# Reading a nanobody interface, one swap at a time

Target, a pyridoxamine 5'-phosphate oxidase N-terminal domain-containing protein, possibly one domain of a longer chain: MRRNNALMQQRPSERLQKSLDTALQRGTSVVLATVSADGTPSTAFCTWVISTGPQTIALALDSRGTAYRNIASENRLVAIEVLADNLILSVRARASIIKTQLRSVPFPCALVEAAVIDVRDHGVRGVHFSAPHYVFPDGKDHRAEVERSIFEELREIQPGAER

Starting binder, a nanobody of 118 residues: EVQLQESGGGLVQAGGSLRLSCAASGSTDSIDIMGWYRQAPGKQREVVAVIDRGGSANYVDSVKGRFTISRDNAKNTVYLQMNSLKPEDTAVYYCNVLFDDGDGRMEWGKGTLVTVSS

In silico complex, binder last:
Amino acid sequence: MRRNNALMQQRPSERLQKSLDTALQRGTSVVLATVSADGTPSTAFCTWVISTGPQTIALALDSRGTAYRNIASENRLVAIEVLADNLILSVRARASIIKTQLRSVPFPCALVEAAVIDVRDHGVRGVHFSAPHYVFPDGKDHRAEVERSIFEELREIQPGAER
Amino acid sequence: EVQLQESGGGLVQAGGSLRLSCAASGSTDSIDIMGWYRQAPGKQREVVAVIDRGGSANYVDSVKGRFTISRDNAKNTVYLQMNSLKPEDTAVYYCNVLFDDGDGRMEWGKGTLVTVSS
Repeated sequence: MRRNNALMQQRPSERLQKSLDTALQRGTSVVLATVSADGTPSTAFCTWVISTGPQTIALALDSRGTAYRNIASENRLVAIEVLADNLILSVRARASIIKTQLRSVPFPCALVEAAVIDVRDHGVRGVHFSAPHYVFPDGKDHRAEVERSIFEELREIQPGAER
Repeated sequence: EVQLQESGGGLVQAGGSLRLSCAASGSTDSIDIMGWYRQAPGKQREVVAVIDRGGSANYVDSVKGRFTISRDNAKNTVYLQMNSLKPEDTAVYYCNVLFDDGDGRMEWGKGTLVTVSS
């Protein structure tokens, strides 16, 4: 019985997929893990991340950063740790560069799509935790407007439509 | 306070080339990113190319391989070499600077018209 279950291909549960979609609405903190050509892992802290459809995640990445360079060098298997209040999800995914430069932001910034391979619950039973959060200080309305423009462009991506 | 002076726009036939220049003057020490945007009639203003202080450049896909951005930090000037121009490149081109102050503050040029005839 257990051997048969171990031979079955694991797929994200409907519950975990719904949790992922709900968590990745706007500004949820994630850690993106990528691997360089020589096998060296690295991480990036990201908040410009949104679910765009079933098993599809869009990210905006500074194209000068290590995460983007690793993905551009064809090491496209990535991990995404989603850090929401009382919800920690581990996502394995395959990344693709969809746009090398976002239209509406004033710095090097690419659009990356992550096709979800699986989702695992990394929560601890009976434990509550608070996710990292940030707010823009008073007088930083320019940063909030740039962030809004980023999310608008991320939402324009339809899964599979640009292939 | 920073002022941006653009030059180099004009009329060119498809397949031709133009070079845009934009000089920044005033309090330029905190300029981080310089760039070019464009706005065609009835469309949103969009980035064309951006370049940081270290010379790292990035381009929208529609101009990649045809346009080259460069900057001269000593002159606080950004350039856009536009080759293999297409009628779809017709737009007002704006110079933009982003300041290194964490606020996302920008300054814009007044724009220069580029018209590409078929």

Residues in both chains are numbered sequentially along the sequences shown, so the nanobody numbers do not follow an antibody scheme.

The site on the target was built mostly from loops. One stretch, Pro106, Phe107 and Pro108, offered a greasy, partly aromatic surface. Near it lay polar Ser63, Thr100 and Gln101, and around these sat several positive charges: Arg64, Arg103, Lys140 and Arg143. A helix contributed Asp141, His142, Arg143 and Val146.

The starting nanobody met this surface with three loops (the CDRs) and part of its framework. Ile33 in CDR1, Val50 in CDR2, and Leu98 and Met106 in CDR3 covered the greasy stretch. Asp52 formed a salt bridge with the target's Arg64. Asn58 and Asp61 hydrogen-bonded around Thr100, and the framework residue Val47 paired backbone to backbone with Arg103. In CDR3, Gly102 and Asp103 lay near Arg143 and Lys140.

Both the structures and the verdicts below are computer predictions made at the binding interface, not laboratory measurements. Whether any of these nanobodies really binds is unknown. Each candidate carried one swap on the working design, meaning the best version so far, and it replaced that design only if it was predicted to do better. Try to guess each result before reading on.

## 1. I33L in CDR1

The first candidate exchanged one greasy side chain for another of equal size but different branching. Ile33 had rested against the target's Phe107.

I33L was much less likely to bind, by the model, and the working design stayed as it was. The nanobody could no longer be placed on the target with confidence, so there were no new contacts to read. Since leucine is just as greasy, side-chain shape may have mattered here, but the contacts do not show how.

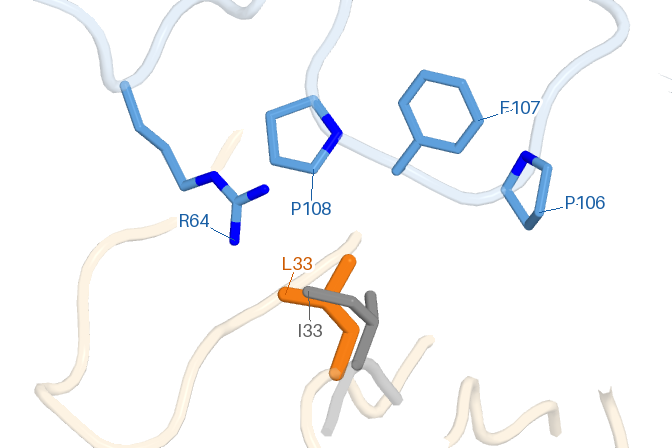
Close-up of I33L, with the old side chain in gray, the new one in orange and the target's Arg64, Pro106, Phe107 and Pro108 in blue. These views use one predicted model apiece and draw its polar contacts as dashes; only those that persist from model to model count as bonds in the text.

## 2. I33S in CDR1

The same isoleucine, still against Phe107, was next replaced by small, polar serine.

The predicted effect was strongly negative, and Ile33 was kept. Again the model gave no dependable placement. Serine offers little greasy surface to an aromatic ring, which probably contributed.

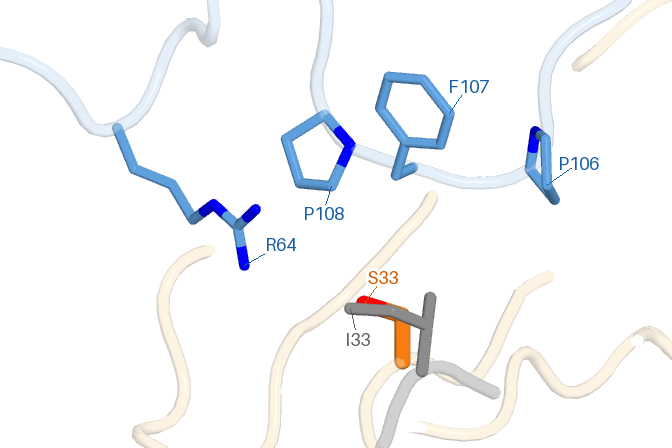
Close-up of I33S, with the target's Arg64, Pro106, Phe107 and Pro108.

## 3. L98I in CDR3

Leu98 touched both Pro106 and Phe107 of the target. This candidate kept the greasy character and moved the branch point closer to the backbone.

It was expected to be a far weaker binder, so leucine stayed. No trustworthy arrangement of the two proteins emerged. Shape is again a possible reason, as polarity and size had hardly changed.

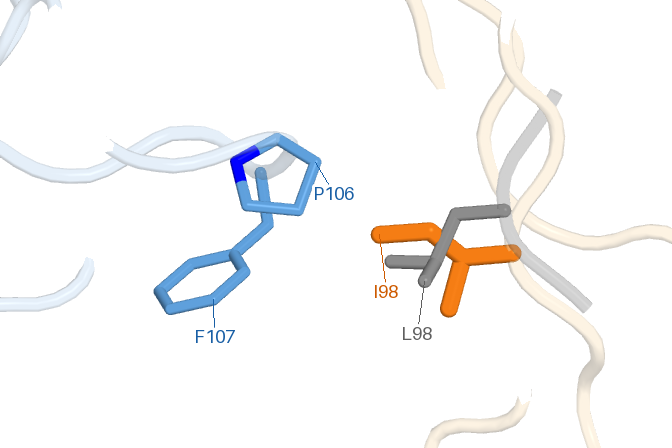
Close-up of L98I, with the target's Pro106 and Phe107.

## 4. L98S in CDR3

Here Leu98, with the same two partners, gave way to serine.

By the model, this candidate was much less likely to bind, and it was not carried forward. The predicted complex was too uncertain to interpret. The likely cost was the loss of greasy surface facing a proline and a phenylalanine.

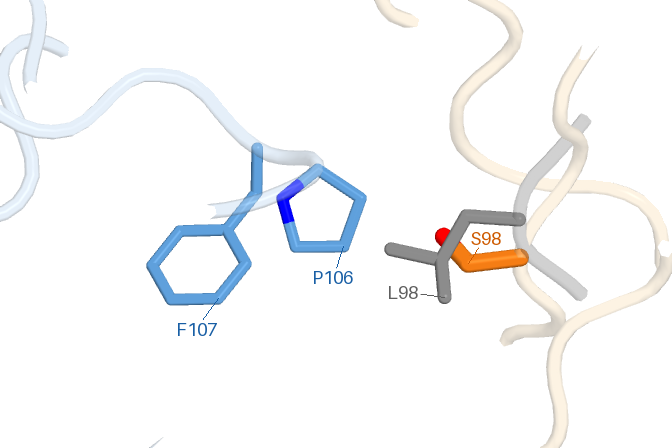
Close-up of L98S, with the target's Pro106 and Phe107.

## 5. L98P in CDR3

Proline was the third replacement for Leu98. It is fairly greasy, but its ring restricts the backbone.

The predicted effect was again strongly negative, and the working design was unchanged. The binder's position could not be settled. The stiffer backbone may have disturbed the loop, though no contacts were available to test that idea.

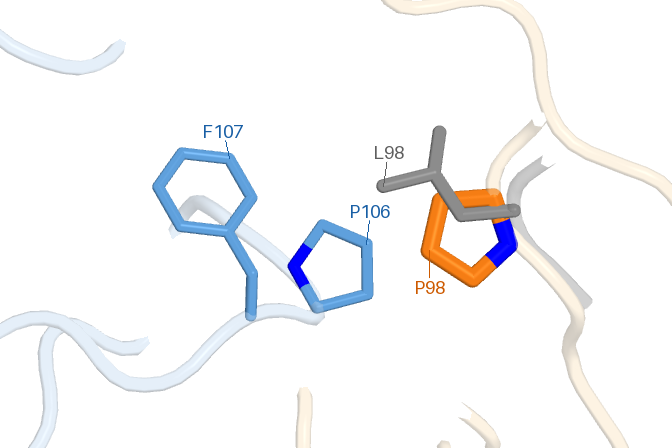
Close-up of L98P, with the target's Pro106 and Phe107.

## 6. N58Q in CDR2

Asn58 was a busy residue. Its side chain hydrogen-bonded to Ser63, to Gln101 and to the backbone of Thr100, and it also lay against Gln101 and Pro108. Glutamine carries the same amide group on a longer arm.

N58Q was expected to be a far weaker binder, and asparagine stayed. The model lost its confident placement. The extra length may have been hard to fit in a spot with so many close partners.

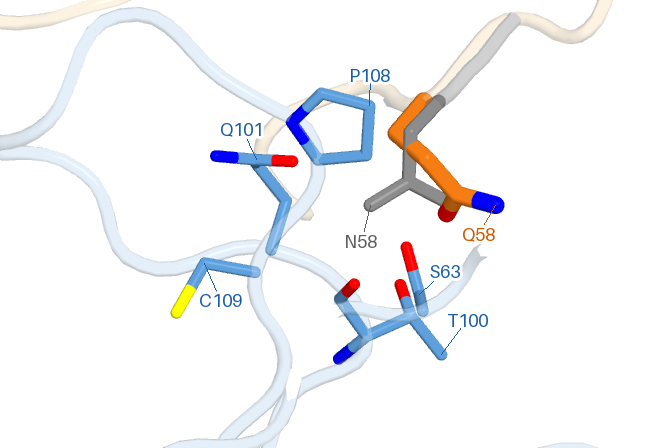
Close-up of N58Q, with the target's Ser63, Thr100, Gln101, Pro108 and Cys109.

## 7. Y59S in CDR2

Tyr59 contributed a hydrogen bond from its backbone to Thr100, while its large aromatic side chain had no listed contact. The swap cut that side chain down to serine.

This candidate was more likely to bind, by the model, and became the new working design. Yet Ser59 came only marginally close to Thr100 and Gln101, and Val47 lost its contact with Gln101. The contacts therefore do not explain the gain; at most, they suggest that the tyrosine side chain was dispensable.

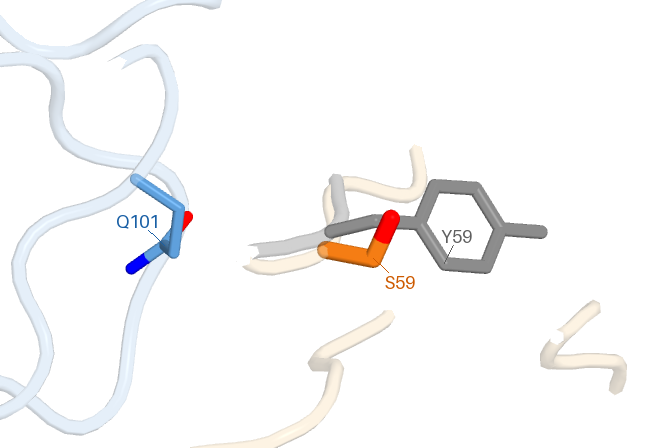
Close-up of Y59S, with the target's Gln101.

## 8. M106S in CDR3

The binder's Met106 lay against the target's Pro106, two residues that happen to share a number. Serine replaced the long, greasy methionine.

The predicted effect was strongly negative, and methionine was retained. Ser106 held no lasting contact with the target. A short polar side chain probably could not replace methionine's greasy reach.

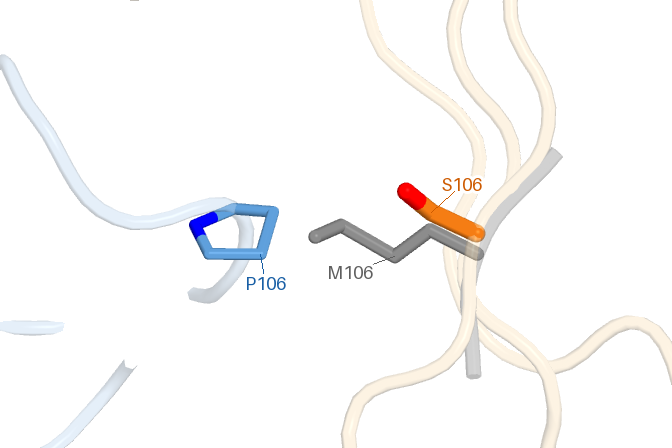
Close-up of M106S, with the target's Pro106.

## 9. L98I in CDR3, on the current background

This swap had been tried before Y59S was in place. In the updated working design, Leu98 touched Pro106 only.

The candidate was once more much less likely to bind, by the model, and Leu98 remained. As before, no reliable placement was found. The preference for leucine over isoleucine thus held in both backgrounds, although its cause stayed unseen.

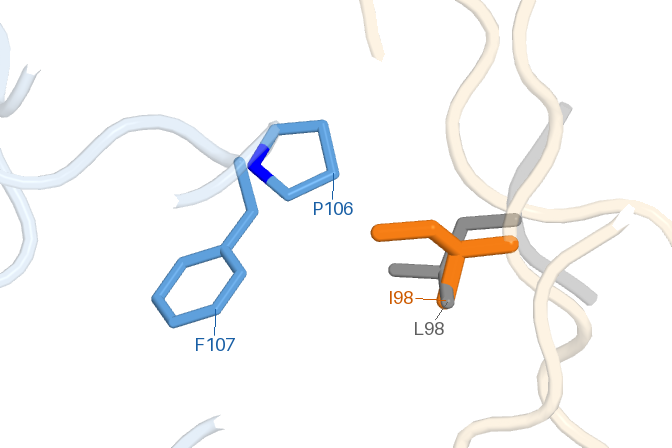
Close-up of L98I on the updated design, with the target's Pro106 and Phe107.

## 10. N58T in CDR2

Asn58 still had its hydrogen bonds to Ser63, Gln101 and the Thr100 backbone, plus its contacts with Gln101 and Pro108. Threonine brought a hydroxyl and a methyl group in place of the amide.

N58T was expected to be a weaker binder, and it was set aside. Thr58 still lay against Gln101 and Pro108, and Val47 regained Gln101, but all the hydrogen bonds from position 58 were gone. Their loss is the most plausible reason.

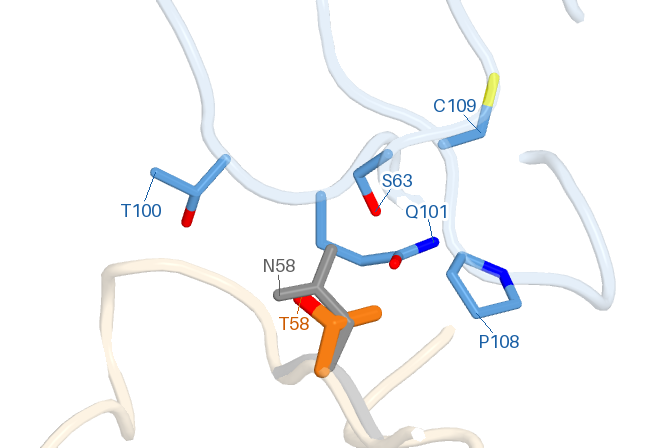
Close-up of N58T, with the target's Ser63, Thr100, Gln101, Pro108 and Cys109.

## 11. S59G in CDR2

Ser59, which only grazed Thr100 and Gln101, was trimmed to glycine, removing the side chain altogether.

The model saw practically no difference, so serine stayed. Gly59 did form a backbone hydrogen bond to Thr100, but without a predicted benefit. The side chain at this position seemed to matter little once the tyrosine was gone.

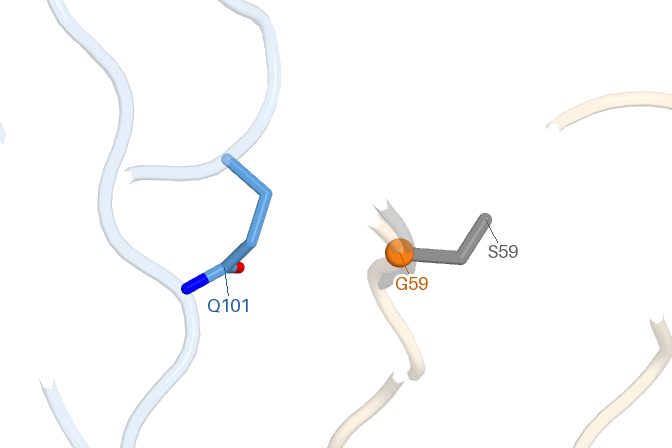
Close-up of S59G, with the target's Gln101.

## 12. N58S in CDR2

Position 58 was tested again, with Asn58 and its full set of polar contacts as the starting point. Serine is smaller than asparagine but can still hydrogen-bond.

The predicted effect was positive, and N58S joined the working design. Ser58 kept its hydrogen bonds to Gln101 and the Thr100 backbone and still touched Pro108, while the bond to Ser63 disappeared. Nearby, Val47 regained Gln101, and Ser59 formed a backbone hydrogen bond to Thr100. A compact polar side chain may simply have suited this crowded spot better.

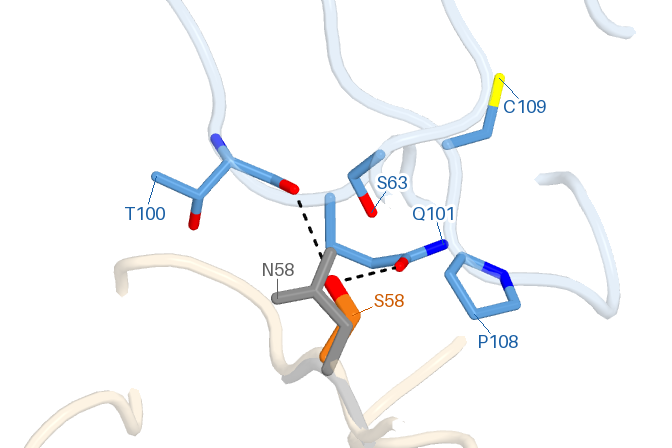
Close-up of N58S, with the target's Ser63, Thr100, Gln101, Pro108 and Cys109.

## 13. D52Y in CDR2

Asp52 formed a salt bridge with the target's Arg64. Tyrosine replaced the small negative side chain with a large, uncharged aromatic one.

This candidate was expected to be a far weaker binder, and Asp52 stayed. The complex could not be placed confidently. Loss of the charge that paired with arginine is the likeliest cause.

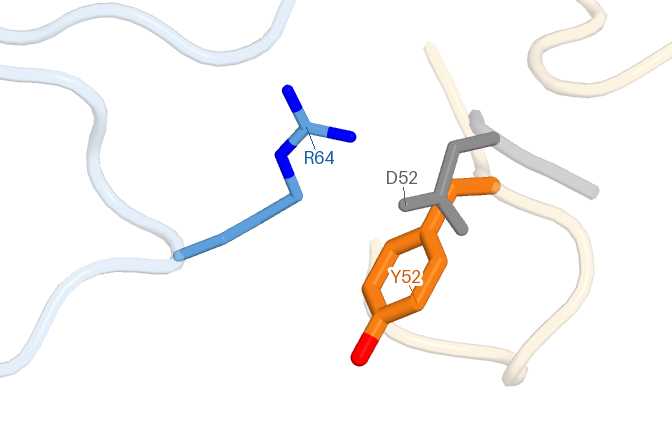
Close-up of D52Y, with the target's Arg64.

## 14. S56W in CDR2

Ser56 made a modest contact with Arg64. Tryptophan brought the largest natural side chain to the same place.

The outcome was roughly level with the working design, which was kept. Trp56 reached Ser63, Arg64 and Pro108, but Ser58 lost its hydrogen bond to the Thr100 backbone. The added surface may have been offset by that lost bond.

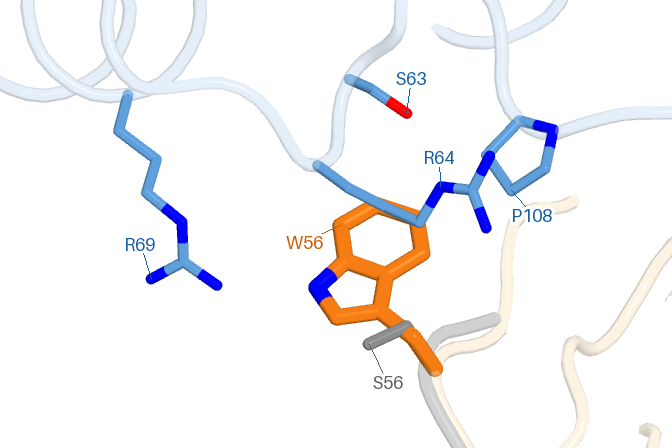
Close-up of S56W, with the target's Ser63, Arg64, Arg69 and Pro108.

## 15. V50N in CDR2

Val50 sat against Pro106, Phe107 and Pro108. Asparagine is similar in size but polar.

By the model, V50N was much less likely to bind, and valine was retained. Asn50 touched the same three residues and even gained a hydrogen bond to Gln101, while Asp103 lost its contact with His142. A polar amide is probably a poor match for so greasy a neighborhood, and the new bond did not make up for it.

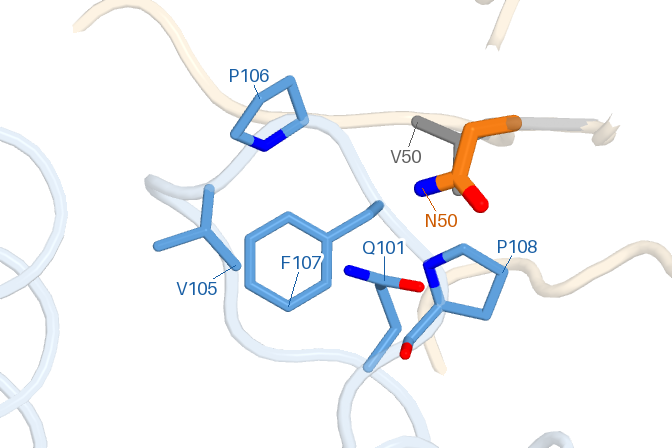
Close-up of V50N, with the target's Gln101, Val105, Pro106, Phe107 and Pro108.

## 16. G102A in CDR3

Gly102 used its backbone to hydrogen-bond with Arg143. Alanine added just one methyl group.

G102A was expected to be a weaker binder, and glycine stayed. Ala102 had no stable contact with the target. Its neighbor Asp103 also lost Lys140, His142 and its backbone pairing with Arg143. Even a small side chain may have been too much for this part of the loop.

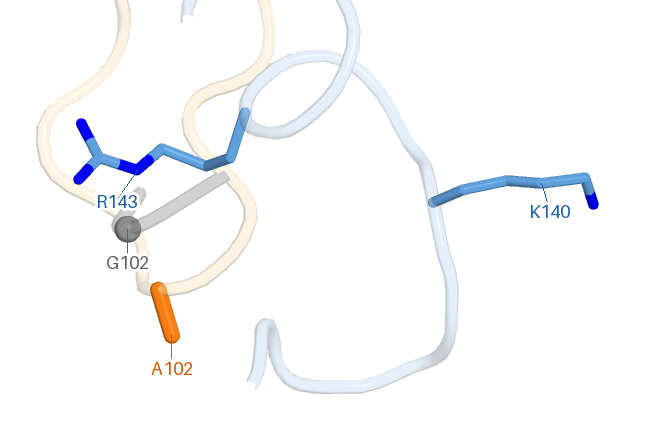
Close-up of G102A, with the target's Lys140 and Arg143.

## 17. S56R in CDR2

Ser56, still lying against Arg64, was exchanged for long, positively charged arginine.

The predicted change was negligible, and serine was kept. Arg56 also lay against Arg64, placing two positive charges close together, while Val60 gained a contact with Arg103. Repulsion between the like charges may have canceled any benefit of the longer side chain.

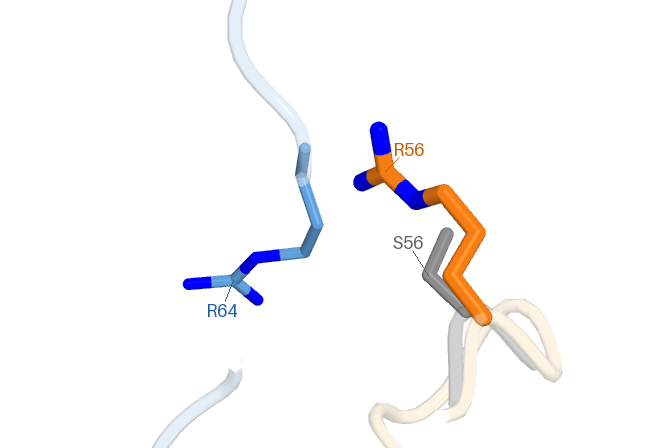
Close-up of S56R, with the target's Arg64.

## 18. G104F in CDR3

Gly104 had only slight contact with His142 and Arg143. Phenylalanine put a large aromatic side chain there.

The candidate was expected to be a stronger binder and became the working design. Phe104 contacted Trp48, Phe107, Arg143 and Val146, and the Asp103 side chain gained a hydrogen bond to the Arg143 backbone. The new aromatic and greasy surface probably accounts for much of the gain.

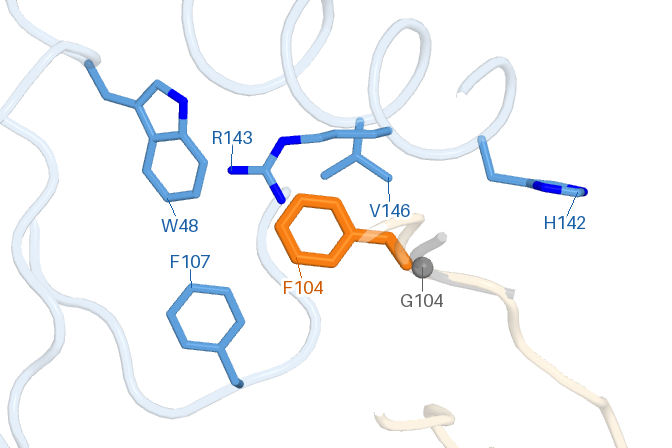
Close-up of G104F, with the target's Trp48, Phe107, His142, Arg143 and Val146.

## The final design

The best design overall combined Y59S, N58S and G104F, and was predicted to be a far stronger binder than the starting nanobody: EVQLQESGGGLVQAGGSLRLSCAASGSTDSIDIMGWYRQAPGKQREVVAVIDRGGSASSVDSVKGRFTISRDNAKNTVYLQMNSLKPEDTAVYYCNVLFDDGDFRMEWGKGTLVTVSS

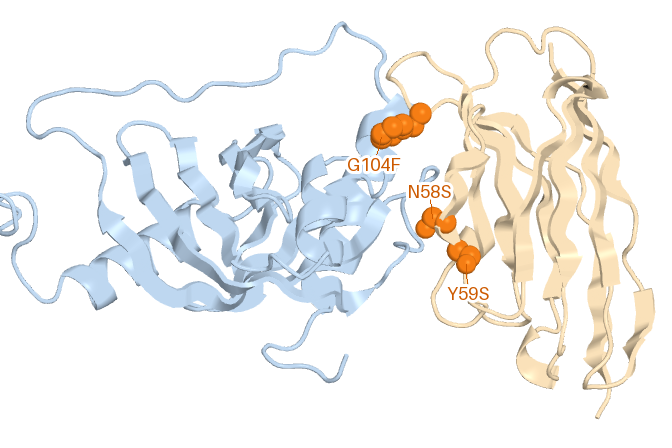
The whole final complex, with the target in pale blue, the binder in pale orange and the side chains that differ from the start as orange spheres.

## What this target wants from a binder

The predictions favor a greasy core facing Pro106, Phe107 and Pro108. Isoleucine at 33, valine at 50, leucine at 98 and methionine at 106 each outperformed every replacement tried. Serine failed at 33, 98 and 106, and asparagine failed at 50. Greasiness alone was not enough, since even exchanges between leucine and isoleucine were predicted to be costly, for reasons the contacts leave open.

Around that core, polarity and charge had to match. The model favors a negative side chain at 52, opposite Arg64, although tyrosine was the only alternative tested. At 58 it favors a short polar residue that keeps its hydrogen bonds near Thr100 and Gln101: serine did better than asparagine, while threonine and the longer glutamine did worse.

Some positions asked for little. At 59, serine was preferred to tyrosine and glycine did equally well, so a large side chain there appears unnecessary. At 56, serine, tryptophan and arginine came out nearly even, which makes it a poor place to look for easy gains.

In CDR3, the predictions favor glycine at 102, where even alanine hurt, and a large aromatic at 104, where phenylalanine reached both greasy and helical parts of the site. Asp103, between them, made many contacts with Lys140, His142 and Arg143 in the final model. It was never varied itself, so its importance is only inferred. The main things to avoid are polar groups in the greasy core, loss of the negative charge facing Arg64, and added bulk at 58 or 102.